User: The target is a glycolipid transfer protein domain-containing protein from Panagrolaimidae.

Target sequence: MSADSFQIESVIKHFEECLHEENDIDLMTYVRAYEELSRLFNILGIIFSFVESDVKEKREILKQLYQQDSQSYKSVNSMVEYEIVPGQKPKQIGCRTLLRLHRALEFLILFVEDVHRSKPEDNISELFRDAYEKSLSQHHGWLIRKTVQLASHAVPSRDFLIKVIFAHGEEPTPEQLESVACKFVKVVQDVYDRVQLIYADNKLLNLP

Starting nanobody, numbered sequentially: EVQLVESGGGLVQAGGSLRLSCVASGISLENKFMAWYRQPPGNERDWVATILAIFTLYADSVKGRFTVSRDNAKNTLYLQMNSLEPEDTATYYCWDVWRDIWGQGTLVTVSS

Predicted complex (target, then binder):
């Protein structure tokens, strides 16, 4: 496995696999998709290092929970059933952890779509800020928002992003770019929508 | 278990300098989203400085006088405070912004 390149096809594959049961999400294949996304964050430079550090910690929490009780943490639905106990103050560590990864997917969908549809003259920092403001910013306090606005100026160039995200560091043809971007957005949106519905139905969308 | 422990506070005359330390245990500070806050006597906590990777931000009241930094080998966050003024008198806290974990604070008193 090359640690030097991000494999968007691996993300697509693992997210497709996590959707195998209707109305549920397989937890460990979700984590595997995020493991590949973490390679992207490592390649995108120092600004995304803190994103990777945080994402890695959350992946490890979910992996540890699965290793301790693979039946309870087999899927999102089984995790919710296990952690949400009526009449008790819940310890919702798996549910809280996944919620943070879930919110990040909304940002990722918006940003990757914006990068995919961008023109060479577009300001990538503005696209980053716009995607952030439409998604993650509503879950963040003032200091986080201010600091992300500063950090957005260090987002890599459009050309670098296009090559790294969609084409293994190579120049994609327009057809290659459109095909892989559409597949990515579709599968990640499907994963996002399914987790969103499960969490909404169980009143988990605002866990602290 | 994650803990943040501040030290380096004390009494200093106006115009002086202090360096505060925040030592982390149970978590690596490398590339973490960290901040310094201060609580003046009888007031709410005020933001002082933030570090995210290599990016730093400062409150207007301390800009040019205070410097936040991080030593990954010692797992320690620093706040270098120069040209101290009586208005800088406060209990200083380090904060893991993302995890919402605070230290217990270290008192800085700046006398006239």
């Amino acid at each position: 496995m090359s640690a030097d390149s991000f494999q968007i096809e691996s993300v697509i594959k693992h997210f497709e696999e996590c959707l195998h049961e209707e109305n549920d999400i397989d937890l460990m294949t979700y984590v595997r998709a995020y493991e590949e996304l973490s390679r992207l964050f490592n390649i995108l430079g120092i600004i995304f290092s803190f994103v990777e550090s945080d994402v890695k910690e959350k992946r490890e929490i979910l992996k540890q929970l699965y290793q301790q009780d693979s039946q309870s943490y087999k899927s999102v639905n089984s995790m919710v059933e296990y952690e949400i106990v009526p009449g008790q103050k819940p310890k919702q560590i798996g549910c809280r952890t996944l919620l943070r990864l879930h919110r990040a997917l909304e940002f990722l969908i918006l940003f990757v779509e914006d990068v995919h549809r961008s023109k060479p003259e577009d300001n990538i920092s503005e696209l980053f800020r716009d995607a952030y403001e439409k998604s993650l910013s509503q879950h963040h306090g003032w200091l986080i928002r201010k600091t992300v606005q500063l950090a957005s100026h260090a987002v890599p160039s459009r050309d670098f992003l296009i090559k790294v995200i969609f084409a293994h560091g190579e120049e994609p043809t327009p057809e290659q770019l459109e095909s892989v971007a559409c597949k990515f957005v579709k599968v990640v949106q499907d994963v996002y929508d399914r987790v969103q519905l499960i969490y909404a139905d169980n009143k988990l969308l605002n866990l602290p | 278990e994650v803990q943040l422990v501040e030290s380096g506070g004390g009494l200093v005359q106006a115009g002086g300098s202090l360096r505060l330390s925040c030592v982390a245990s149970g978590i690596s500070l490398e590339n973490k989203f960290m901040a310094w806050y201060r609580q003046p006597p009888g007031n709410e906590r005020d933001w002082v400085a933030t570090i995210l990777a290599i990016f730093t931000l400062y409150a207007d009241s301390v800009k040019g006088r205070f410097t936040v930094s991080r030593d990954n080998a010692k797992n320690t966050l620093y706040l270098q405070m120069n040209s101290l003024e009586p208005e800088d008198t406060a209990t200083y806290y380090c904060w893991d912004v993302w995890r919402d974990i605070w230290g217990q604070g270290t008192l800085v008193t700046v006398s006239s």

Advisor: Every structure and effect discussed here comes from a computed model of the interface, not from measurement.

User: Is the nanobody's L57K variant worth synthesizing if my goal is tighter predicted binding?

Advisor: No, it is predicted to bind far worse. L57 in CDR2 rests against target K146, T147 and L150, and with lysine the model finds no reliable placement for the nanobody. A positive charge beside K146 and a greasy leucine is plausibly unwelcome. The starting design remains the reference for comparison.

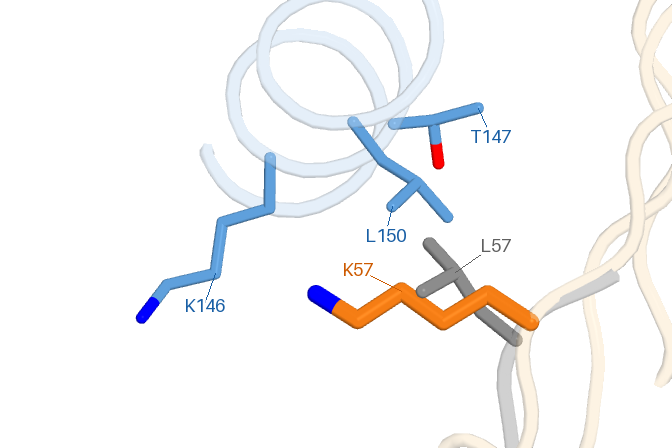
L57K beside target K146, T147 and L150, with the old side chain gray, the new one orange and target residues blue. The close-ups each come from a single predicted structure, whose polar contacts are dashed; the discussion ignores those that don't recur across predictions.

User: After W95Y, is the nanobody predicted to attach better than before?

Advisor: Yes, it is predicted to attach better. W95, at the base of CDR3, only grazes target L143. Tyrosine makes no lasting contact, but nanobody V97 now reaches L143, so the smaller ring may let the loop settle closer. W95Y joins the reference.

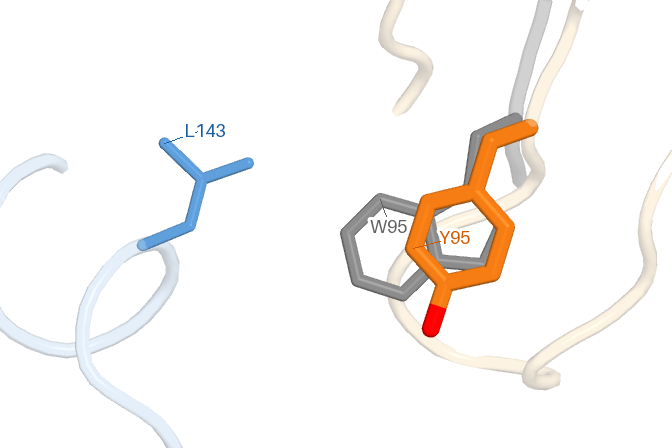
W95Y near target L143.

User: Is it true that I27V, F33Y, F55L and R99D together would leave modelled binding unaffected?

Advisor: No, predicted binding drops sharply, and the complex becomes uncertain. In the reference, I27 has no stable contact, F33 in CDR1 meets target F50, I144 and T147, and F55 in CDR2 covers target I47, L150, A151 and A154. R99 in CDR3 forms a salt bridge with target E57, which aspartate would likely repel. This round cannot isolate that effect, and all four mutations are dropped.

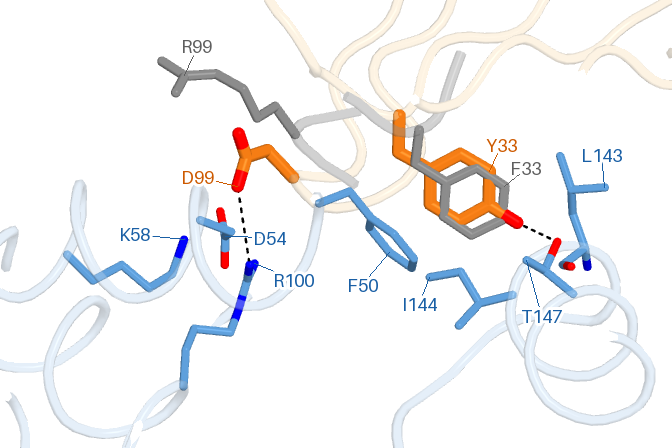
F33Y and R99D, with target residues including F50, D54, K58, I144 and T147.

User: Would F33L, L52G, A53G and L57V be expected to tighten or loosen the grip?

Advisor: Loosen it, by prediction. L33 keeps target F50 but loses I144 and T147. In CDR2, G52 barely reaches F50 and gives up T147, G53 trades target I46 for a brush with S49, and V57 retains only L150. Nanobody F55 shifts toward F50 and T147, and W98 loses its hydrogen bond to target D54. Shrinking four side chains probably leaves the interface underfilled. The reference stands.

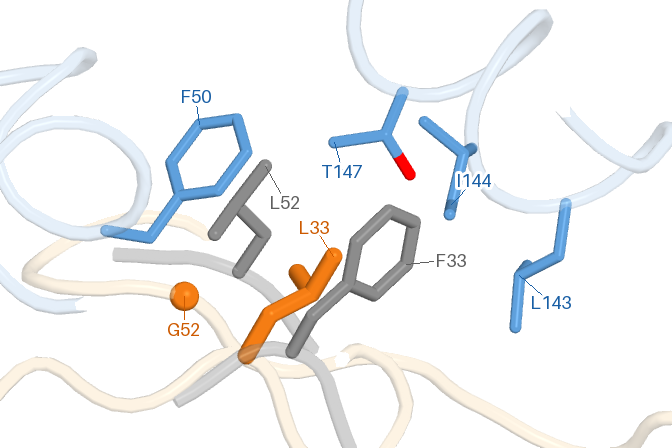
F33L and L52G beside target F50, L143, I144 and T147.

User: Up, down or flat: computed binding after S28T, K32S, F33I and L57M?

Advisor: Up, in the model. M57 keeps leucine's contacts with target K146, T147 and L150, as suits a long, uncharged side chain. In CDR1, I33 holds target F50 and T147 but not I144, S32 swaps a hydrogen bond to target S53 for a light touch on F50, and position 28 stays out of contact. Nanobody N31 gains a hydrogen bond to target S49, while F55 loses A151. No single mutation can claim the gain, and all four enter the reference.

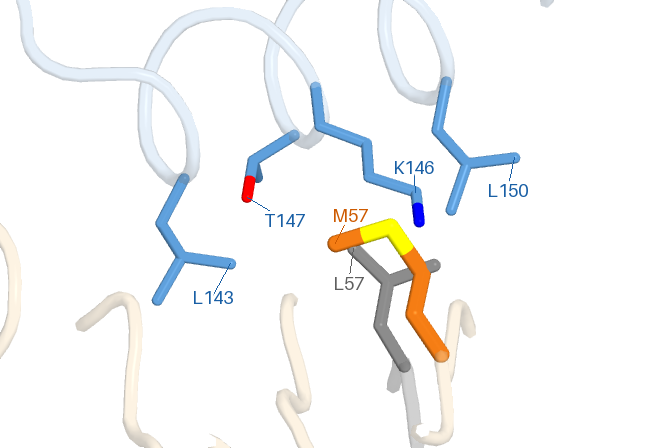
L57M beside target L143, K146, T147 and L150.

User: Are S32F and L52I likely to strengthen predicted binding?

Advisor: No, they are expected to weaken it. F32 spreads over target F50, S53 and D54, and I52 adds target I47 to leucine's F50 and T147, so the added contact does not explain the result. A greasy ring against the charged D54, or a branched side chain at 52, might fit poorly. Neither is kept.

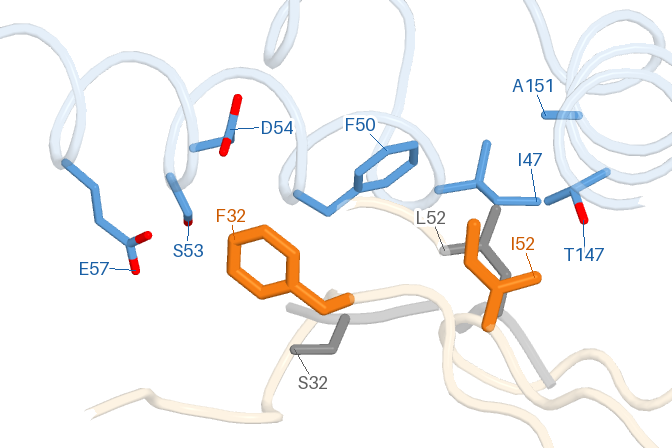
L52I and S32F, with target residues including I47, F50, S53, D54 and T147.

User: Is V97I worth synthesizing for tighter predicted binding?

Advisor: No, it is predicted to bind worse. Both side chains at this CDR3 position lie against target L143 and I144, but nanobody N31 loses its packing against target S49. The extra carbon may nudge the nanobody out of position. Valine stays.

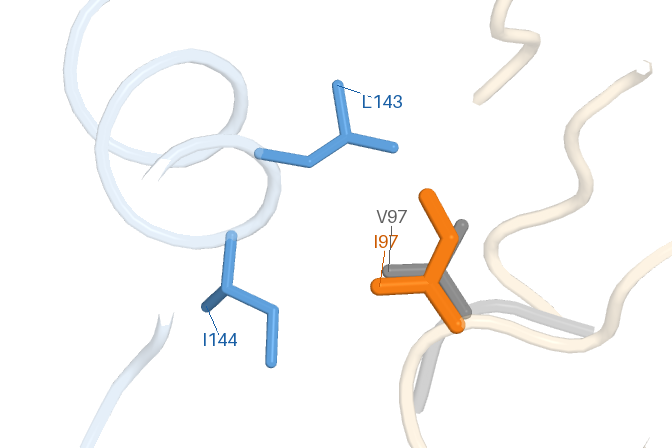
V97I beside target L143 and I144.

User: With I33V, T50Q, L52K and R99G, is it expected to attach better?

Advisor: No, it is predicted to attach far less well, with no dependable binding arrangement. Nanobody I33 and L52 share target F50 and T147, and T50 in CDR2 skims target L143 and T147. Placing a charge in that largely hydrophobic patch and removing the salt bridge to target E57 are both plausible causes. The reference is unchanged.

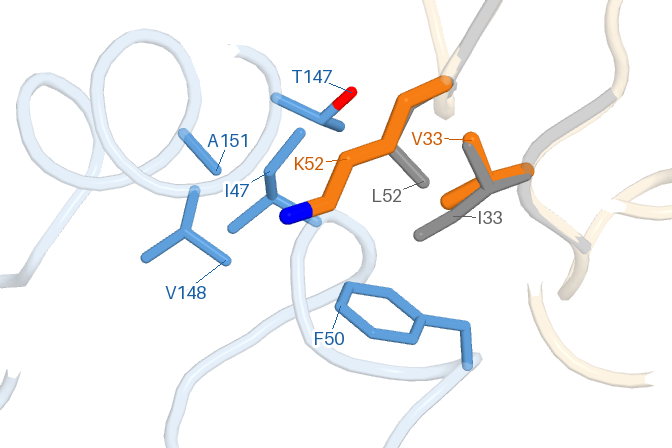
L52K and I33V overlaid on the earlier design's pose, with target residues including I47, F50 and T147.

User: Is it true that I33L, A53M, V97A and R99P would leave computed binding unaffected?

Advisor: No, predicted binding falls steeply, and the model cannot place the nanobody with confidence. The mutations alter I33 against target F50 and T147, A53 against target I47, and V97 against target L143 and I144. Proline also removes the salt bridge to E57 and could distort CDR3. The causes cannot be separated here, and nothing carries forward.

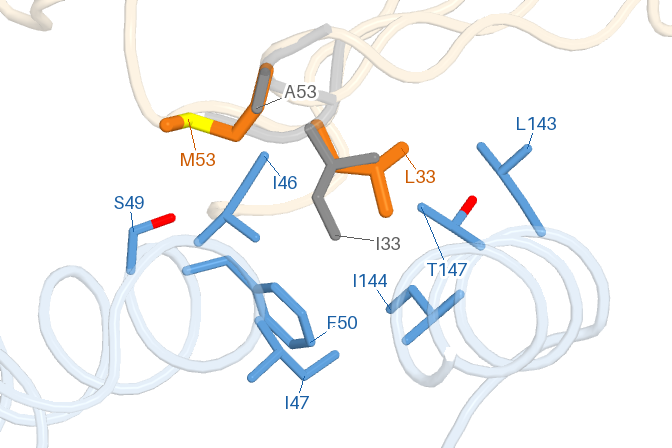
I33L and A53M, with target residues including I46, I47, F50 and T147.

User: Would N31L and F55L tighten or loosen the modelled grip?

Advisor: Tighten it, according to the prediction. L31 in CDR1 gives up the hydrogen bond to target S49 and only brushes S49 and F50. L55 keeps target L150 and picks up A151, while losing I47 and A154. Leucine may nestle against that helix better than a rigid ring, though either mutation could be responsible. Both join the reference, so F55L is tolerable here despite belonging to the third round's unfavorable set.

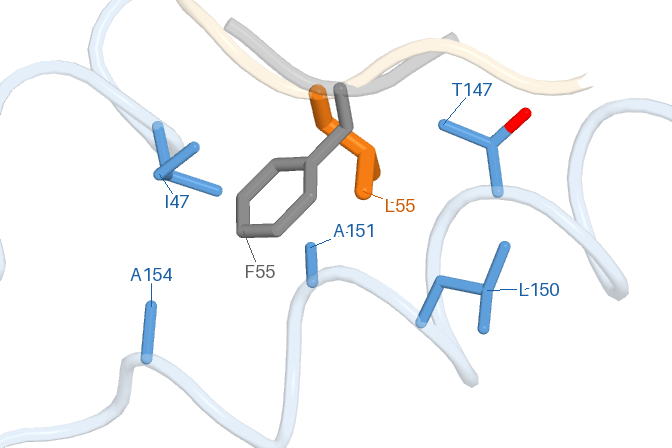
F55L beside target I47, T147, L150, A151 and A154.

User: Up, down or flat: predicted binding after I54F and L55M?

Advisor: Flat, as modelled. Nanobody I54 in CDR2 hardly reaches target I47, whereas F54 lies against both I46 and I47. M55 adds target I47 and T147 to L150 and A151. This edge seems to accept more hydrophobic bulk without rewarding it, and the reference stays.

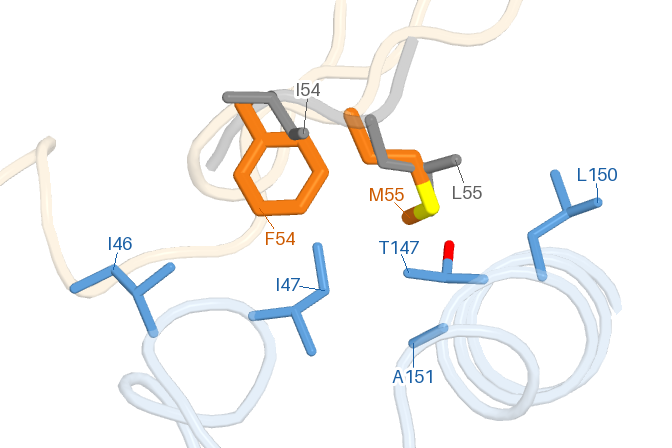
L55M and I54F beside target I46, I47, T147, L150 and A151.

User: Is W98F expected to strengthen binding?

Advisor: No, it is predicted to weaken it. W98 in CDR3 touches target F50, D54, H140 and I144 and hydrogen-bonds to D54. Phenylalanine lacks the ring NH and is smaller, and it loses both that bond and the H140 contact. Those losses likely explain the decline, so tryptophan remains.

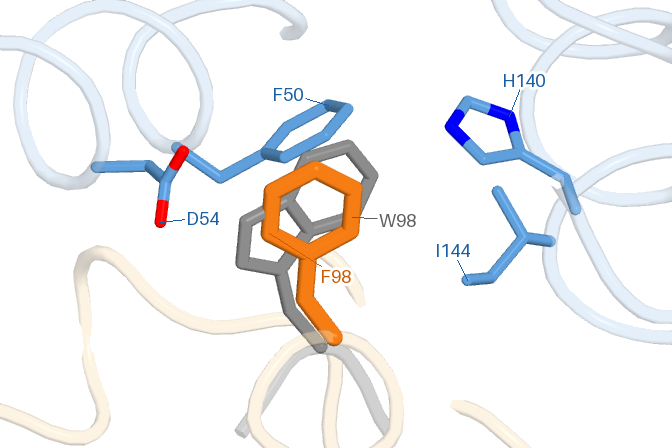
W98F beside target F50, D54, H140 and I144.

User: Is A53M worth synthesizing for tighter predicted binding?

Advisor: Probably not, as predicted binding looks unchanged. Methionine adds target I46 to alanine's contact with I47, and nanobody L55 also gains I47. Again, extra packing here brings no evident benefit, and alanine stays. The result also suggests that A53M alone does not account for the ninth round's drop.

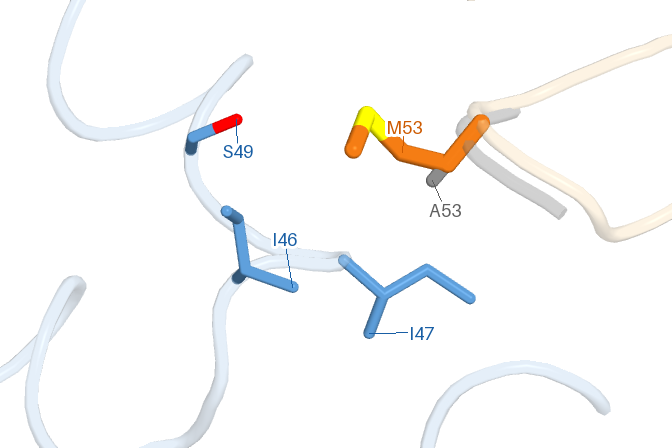
A53M beside target I46, I47 and S49.

User: After L52G, is the nanobody expected to attach better?

Advisor: No, it is predicted to attach far less well, and no convincing complex emerges. L52 sits among target I47, F50 and T147, so glycine probably leaves a cavity and makes CDR2 floppier. The fourth round's variant keeps a pose with G52 among different neighbors, but it too is predicted to bind worse. Leucine stays.

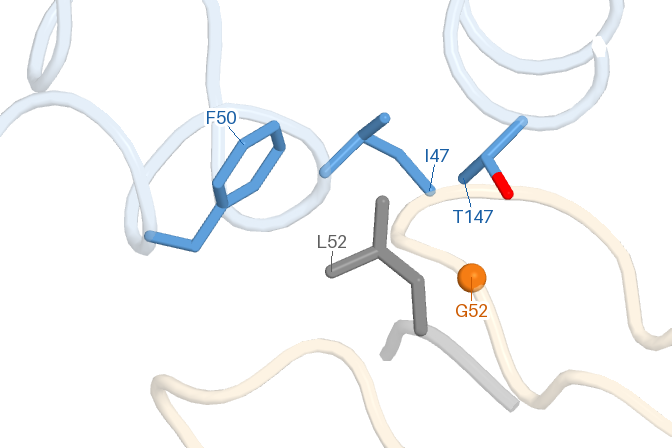
L52G overlaid on the earlier design's pose, beside target I47, F50 and T147.

User: Is it true that T56V would leave predicted binding unaffected?

Advisor: No, binding is expected to rise. T56 in CDR2 has no regular target contact, and valine just grazes target L150. Nanobody L31 gains packing against target S49, and target I47 now meets L55 instead of L52 and A53. Replacing a hydroxyl with a methyl may subtly reseat the loop, though the contacts offer no clear explanation. T56V enters the reference.

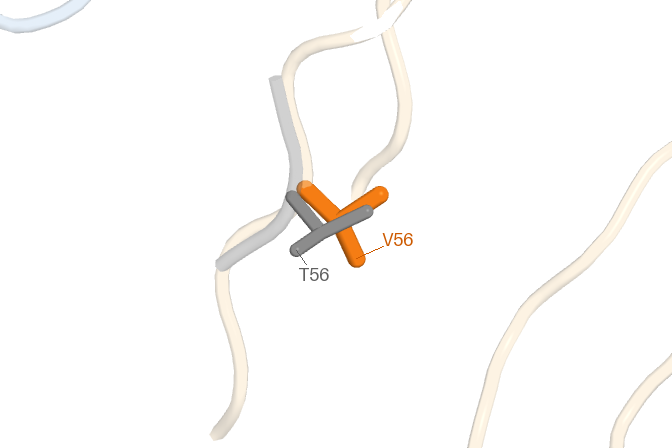
T56V, with no target residue close enough to be drawn.

User: Would T50S and L55I be expected to tighten or loosen the grip?

Advisor: Loosen it, the model suggests. S50 rests on target L143, where threonine only skims L143 and T147, and I55 keeps leucine's contacts with target I47, L150 and A151. However, the nanobody's framework residue Y37 loses L143. A small rearrangement there may be the cost, but neither mutation is tested alone. Both are dropped.

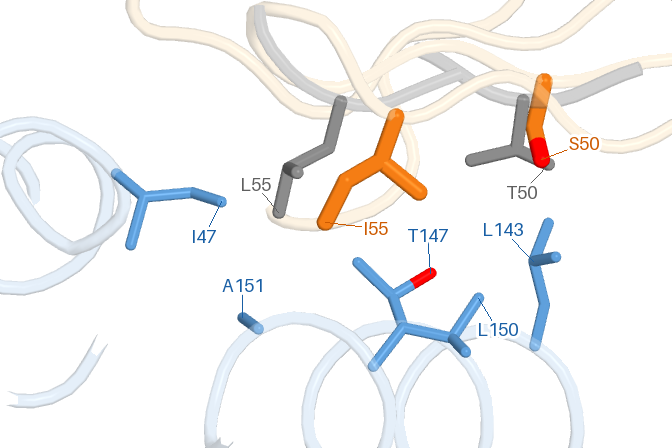
L55I and T50S beside target I47, L143, T147, L150 and A151.

User: Up, down or flat: modelled binding after I54V?

Advisor: Flat, by prediction. Neither isoleucine nor valine holds a lasting target contact here, so removing one carbon probably costs little. The reference keeps I54.

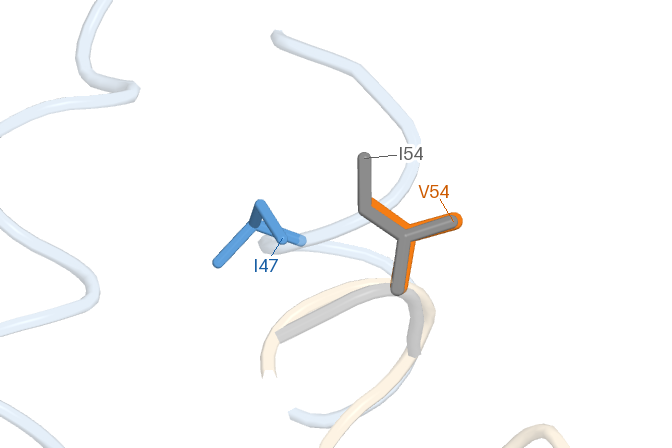
I54V near target I47.

User: Which design is best overall, and what does this target want from a binder?

Advisor: The best is the reference reached with T56V. It carries S28T, N31L, K32S, F33I, F55L, T56V, L57M and W95Y, and is predicted to bind far better than the start, with a confidently modelled interface.

Final nanobody: EVQLVESGGGLVQAGGSLRLSCVASGITLELSIMAWYRQPPGNERDWVATILAILVMYADSVKGRFTVSRDNAKNTLYLQMNSLEPEDTATYYCYDVWRDIWGQGTLVTVSS

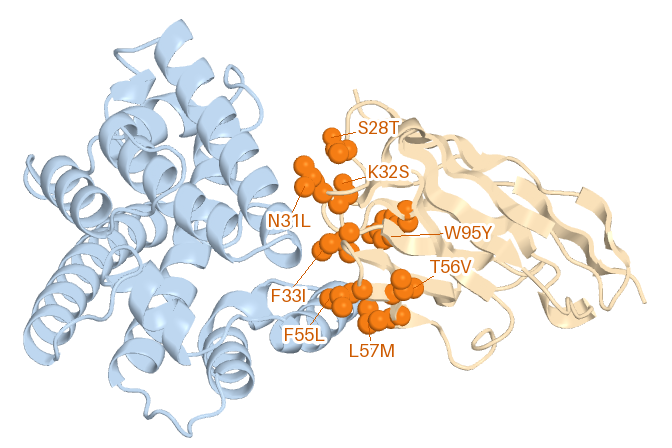
The final complex, with the target pale blue, the nanobody pale orange and side chains that differ from the start as orange spheres.

The predictions favor well-fitted hydrophobic side chains across the target's helices. Nanobody I33 and L52 cover target F50 and T147, L55 meets target I47, L150 and A151, and the long, uncharged M57 lies along target K146, T147 and L150. Compact V97 fits target L143 and I144, while framework Y37 and W47 add aromatic packing around L143. Away from close contact, tyrosine is favored over tryptophan at nanobody position 95, and valine over threonine at 56.

On the polar side, the predictions favor W98 with its hydrogen bond to target D54. They also support R99 opposite target E57, since every variant replacing it fares far worse, although each carries other mutations.

They argue against lysine at nanobody position 57, glycine at 52, isoleucine at 97 and phenylalanine at 98, and show no gain from extra bulk near target I46 and I47. Fit appears to matter more than added contact.